Minibinder designs against a SnoaL-like domain-containing protein

The target is a SnoaL-like domain-containing protein from Actinomycetes.

Target sequence: MEPSGVVEALWDRIEARDWSGVADLVAEDVVVEWPVSAERIVGNKNFVAVNSEYPGGWSIRVLRIVADGSEIVSEVEVPHDEFGVFRVASFWTVQQGRIVRGREYWTSVGADPRPEWRAALVEPM

Starting binder sequence: SRLERLVRFLEVGPPLSPHSIAAVMRHFIRRYRAEVRRAVRGEGDSEEEARLSPELLRRLKRIYERAGEGHGFIPFEEFLQ

All structures and effects on binding described here are computed predictions, not measurements.

Design 1. H27R changes a histidine in binder helix 2 that rests against target F83 and G84. In this binder, H27R is predicted to improve binding, and it is kept. The arginine only grazes target E82, F83, G84 and V85. Attraction to the acidic E82 may help, though no salt bridge appears.

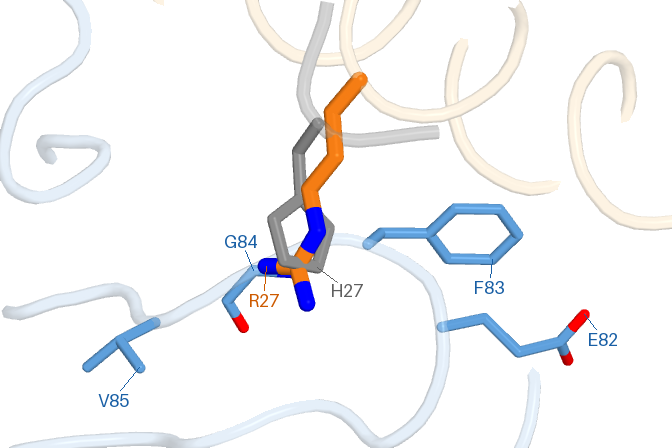
H27R beside target E82, F83, G84 and V85, with the old side chain gray, the new one orange and target residues blue. In every panel, a dashed line is a polar contact in that particular model; only those that persist from model to model count as bonds in the text.

Design 2. F9Y adds a hydroxyl to a helix 1 ring that sits against target P55, H80, F83 and F86. The predicted effect is that binding gets weaker, so F9 stays. The binder can no longer be placed reliably. This largely nonpolar patch may offer a buried hydroxyl neither room nor a hydrogen-bond partner.

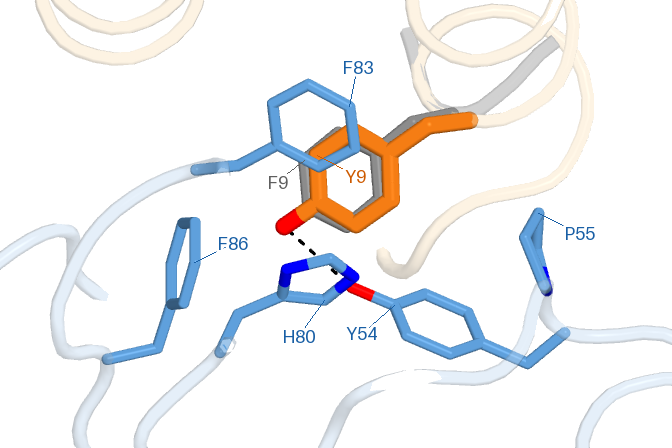
F9Y with target Y54, P55, H80, F83 and F86.

Design 3. G13V/V24W/R27Q changes a loop glycine that brushes target Y54, a helix 2 valine lying against target F83 and F86, and the arginine near target E82. Modelled binding suffers greatly, and the changes are dropped. No dependable bound arrangement emerges. Tryptophan may crowd the target rings, or valine may restrict the loop, but the three effects cannot be separated.

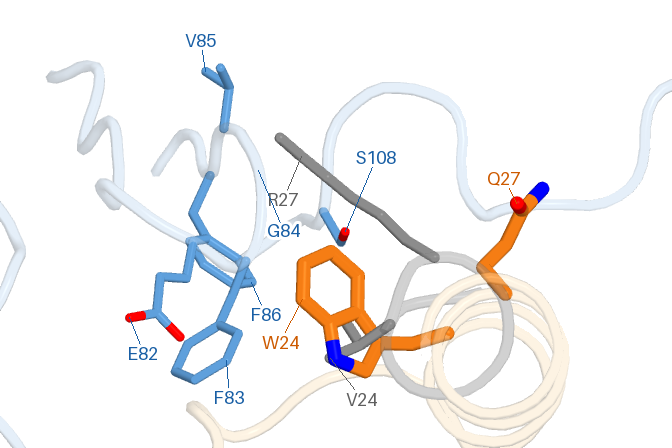
V24W/R27Q with target E82 through F86 and S108.

Design 4. R31W replaces a helix 2 arginine in light contact with target D81 and E82. Predicted affinity declines from the best design so far, and R31 stays. The tryptophan finds no lasting partner, although binder P14 gains contact with target Y54. A positive charge probably suits this acidic loop better than a large ring does.

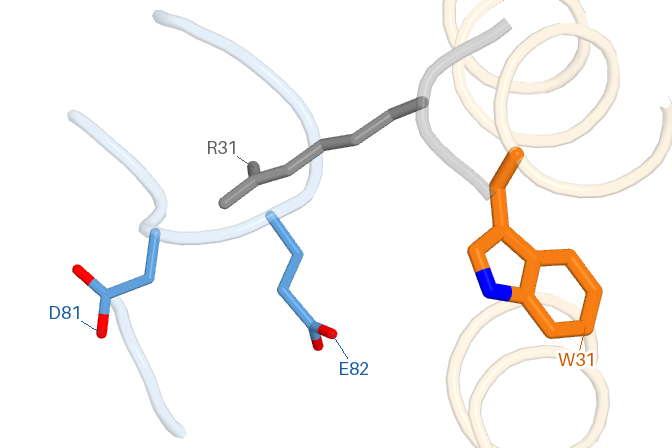
R31W with target D81 and E82.

Design 5. V12R replaces a helix 1 valine that just reaches target E53 and Y54. When introduced, V12R improves computed binding, and it is carried forward. The arginine forms a salt bridge with target E53 and lies against P55, while binder P14 gains contact with target Y54 and F86. Arginine likely suits both neighbors, offering its charged tip to the glutamate and its hydrocarbon stem to the proline.

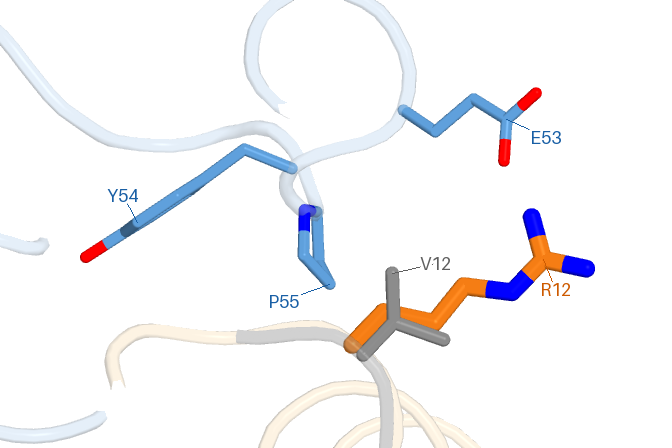
V12R with target E53, Y54 and P55.

Design 6. R12A/S20D/S53Q changes the arginine paired with target E53, a helix 2 serine hydrogen-bonded to target D112, and a helix 4 serine with no stable target contact. Binding is expected to get stronger, and all three changes are kept. Binder A12 still touches target P55 but loses the salt bridge, and binder Q53 has no partner. D20 hydrogen-bonds to target T107 and the backbone of S108. Binder F28 gains target F83, while binder P14 and H19 lose target F86 and P113, respectively. The new hydrogen bonds may outweigh the losses, though this design does not isolate them.

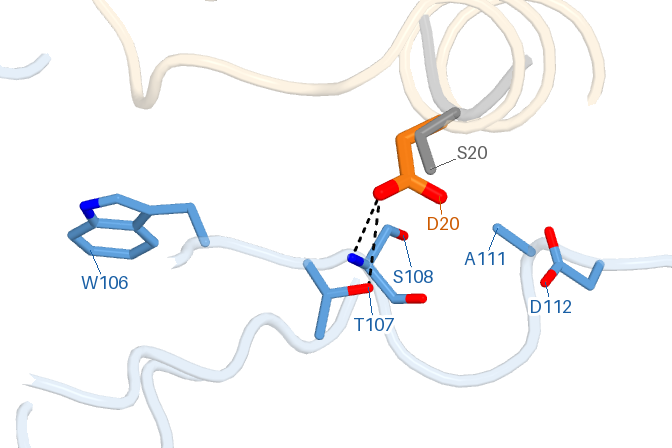
S20D with target W106, T107, S108, A111 and D112.

Design 7. F9L/A12L/P14A changes three nonpolar contacts: binder F9 with target Y54, P55, H80, F83 and F86, binder A12 with target P55, and the binder's loop residue P14 with target Y54 and W106. Together the changes hurt predicted binding badly, and none is kept. The binder's placement becomes uncertain. Losing the aromatic ring or the rigid proline could spoil the fit, but no single change can be blamed.

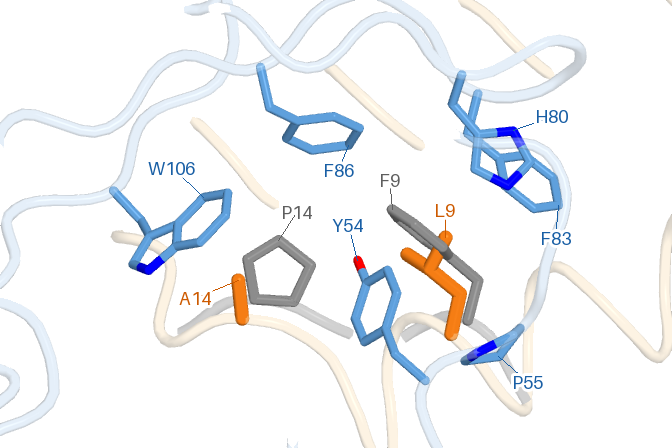
F9L/P14A with target Y54, P55, H80, F83, F86 and W106.

Design 8. A12R/A22R/L52R changes the alanine on target P55 and two residues, in helices 2 and 4, that lack lasting target contacts. Computed affinity improves over the best design so far, and all three arginines are carried forward. R12 restores the salt bridge with target E53 and still lies against P55. R22 skims target D112, R52 has no partner, and binder P14 loses target Y54. Given design 5, the salt bridge is a plausible contributor, although the other changes may share the credit.

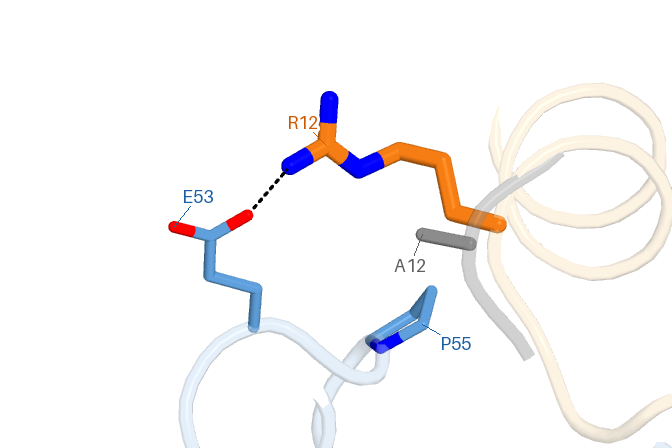
A12R with target E53 and P55.

Design 9. H19Y/D20N/K61R changes a helix 2 histidine that grazes target D112, the aspartate bonded to target T107 and S108, and a helix 4 lysine with no target partner. The predicted effect is weaker binding, and the changes are discarded. Y19 and R61 behave much like their predecessors. N20 keeps both hydrogen bonds and adds one to target D112, while binder F9 and P14 gain target Y54. These contacts do not explain the decline.

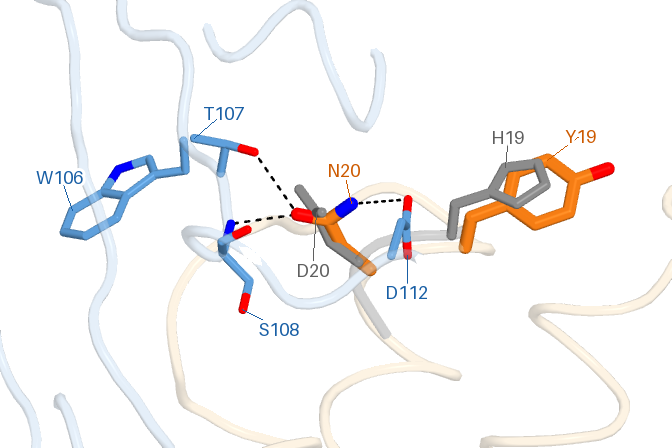
H19Y/D20N with target W106, T107, S108 and D112.

Design 10. H19R/D20S/R22K changes the same aspartate and the two helix 2 residues that brush target D112. Binding is expected to get weaker, so the best design so far stands. R19 rests on target P113, K22 has no stable contact, and S20 only skims target S108, A111 and D112. Binder F9 and P14 gain target Y54, and P14 also gains F86. Losing the aspartate's hydrogen bonds may cost more than this packing returns.

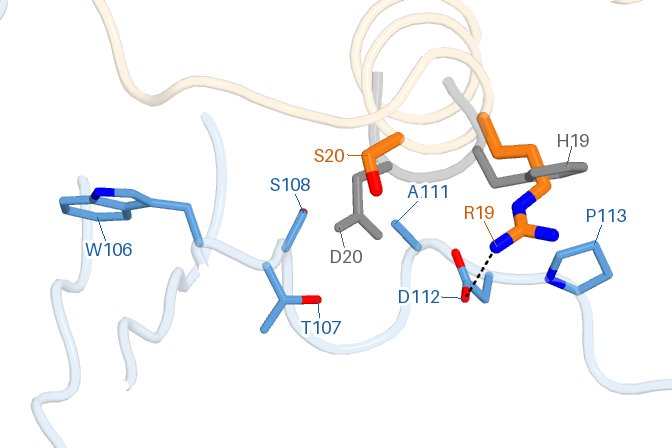
H19R/D20S with target T107, S108, A111, D112 and P113.

Design 11. R51A shortens a helix 4 arginine that has no persistent contact with the target. It neither helps nor hurts modelled binding appreciably, and it is not adopted. The alanine also lacks a partner, which probably explains the indifference.

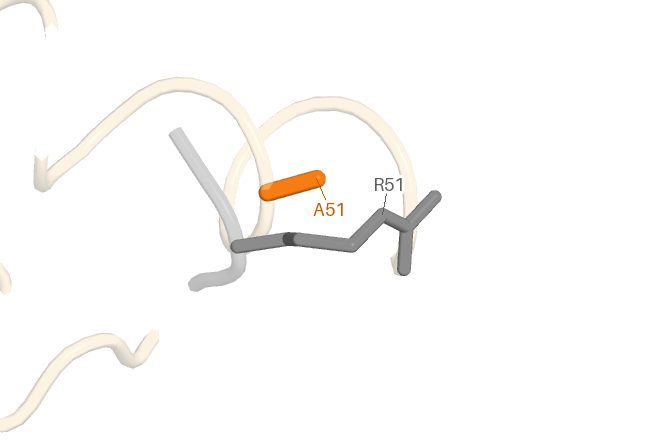
R51A, with no target residue close enough to be drawn.

Design 12. D20S alone replaces the aspartate that hydrogen-bonds to target T107 and the S108 backbone. Predicted affinity falls far below the best design so far, and D20 stays. Serine makes only glancing contact with target S108, A111 and D112. Binder F28 loses target F83, though binder P14, H19 and V24 gain target F86, P113 and F83, respectively. Serine seems unable to replace the aspartate's bonds. The milder decline in design 10 suggests that its other changes partly compensate.

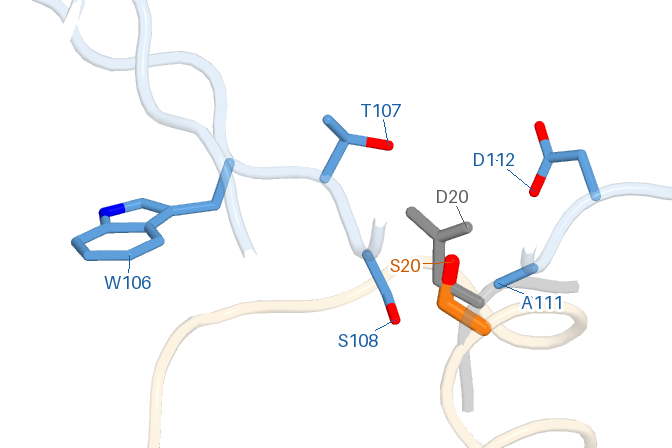
D20S with target W106, T107, S108, A111 and D112.

Design 13. R8F/L16F/D20N changes a helix 1 arginine at the edge of target P55, a loop leucine against target F86, W106 and T107, and the aspartate bonded to target T107 and S108. In this binder, the combination severely impairs computed binding and is dropped. F8 settles on target P55, while F16 keeps target F86 and W106 but loses T107. N20 retains both hydrogen bonds and touches target A111. A rigid ring may fit position 16 less well than leucine, but the contacts leave the size of the loss unexplained.

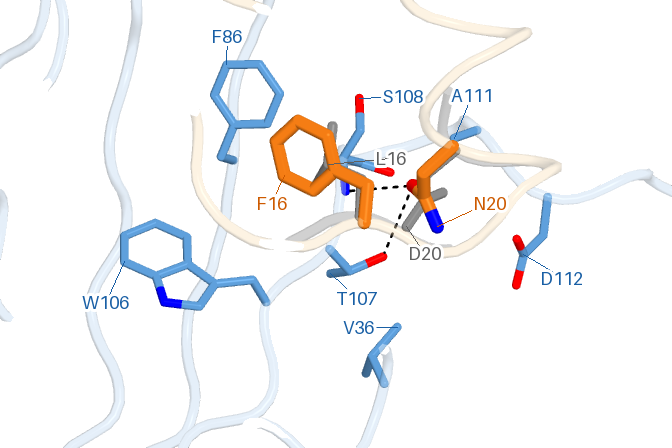
L16F/D20N with target F86, W106, T107, S108 and A111.

Design 14. D20N alone puts a neutral amide in place of the carboxylate facing target T107 and S108. Binding is predicted to get weaker, and D20 is retained. Asparagine keeps both hydrogen bonds, adds one to target D112 and touches A111. Binder F9 and P14 gain target Y54, and P14 gains F86 too. More contacts thus need not mean a better design. A charged carboxylate may simply accept stronger hydrogen bonds than an amide.

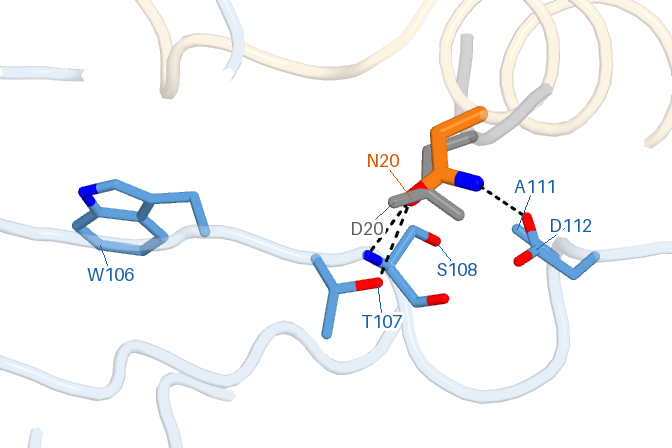
D20N with target W106, T107, S108, A111 and D112.

Design 15. V40L enlarges a helix 3 valine with no lasting target contact. Modelled binding comes out about the same, and V40 stays. Leucine does not engage the target either, so this conservative change presumably leaves the interface undisturbed.

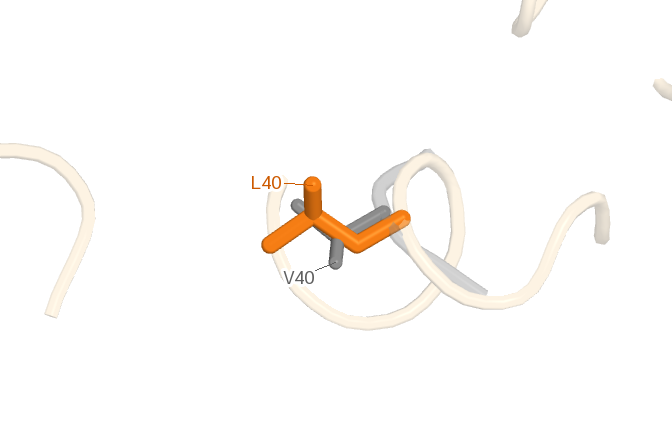
V40L, with no target residue near enough to show.

Design 16. D20Q puts a longer, neutral side chain in place of the aspartate bonded to target T107 and S108. Expected affinity declines from the best design so far, and the change is not kept. Glutamine hydrogen-bonds to target T107 and touches S108 and A111, but loses the backbone bond. Binder F9 and P14 make the same gains as in design 14. Both the extra length and the missing charge may count against it.

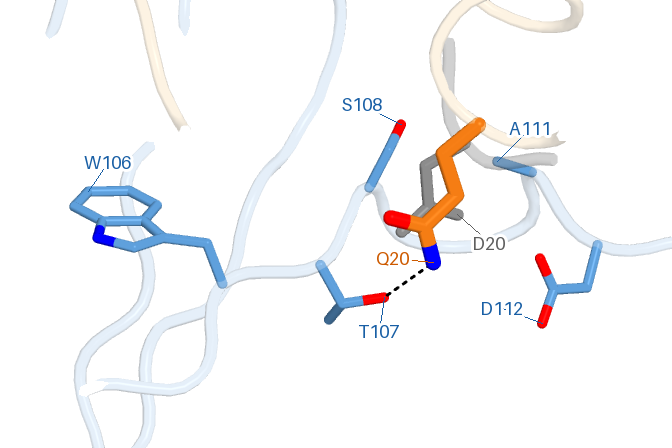
D20Q with target W106, T107, S108, A111 and D112.

The best design overall is design 8, which carries V12R/S20D/A22R/H27R/L52R/S53Q relative to the start. It is predicted to bind far better than the starting binder, and its interface is modelled with confidence.

Final binder sequence: SRLERLVRFLERGPPLSPHDIRAVMRRFIRRYRAEVRRAVRGEGDSEEEARRQPELLRRLKRIYERAGEGHGFIPFEEFLQ

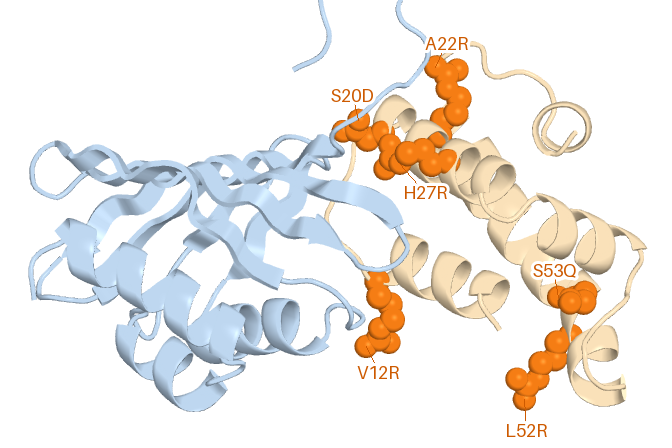
The whole final complex, with the target pale blue, the binder pale orange and side chains that differ from the start as orange spheres.

The predictions favor a binder that covers the target's aromatic surface with closely fitting nonpolar side chains. Binder F9 meets target P55, H80, F83 and F86, supported by binder L6 and F28 on F83 and binder V24 on F86. The binder loop of P14, P15 and L16 covers target W106 and reaches W34 and F86.

Around this core, the predictions favor specific charged residues in the binder. Position 20 does best with aspartate, bonded to target T107 and the S108 backbone. Arginine is favored at 12, where it pairs with target E53, and at 27, where it hydrogen-bonds to target S108 in the final model. Binder R5, never varied, pairs with target E82.

The predictions argue against tyrosine at binder position 9, tryptophan at 31, and asparagine, glutamine or especially serine at 20. Combinations that reshape the loop along with other interface residues fare very poorly, although their individual changes are not resolved. Single changes at 40 and 51, which do not engage the target, offer no predicted gain.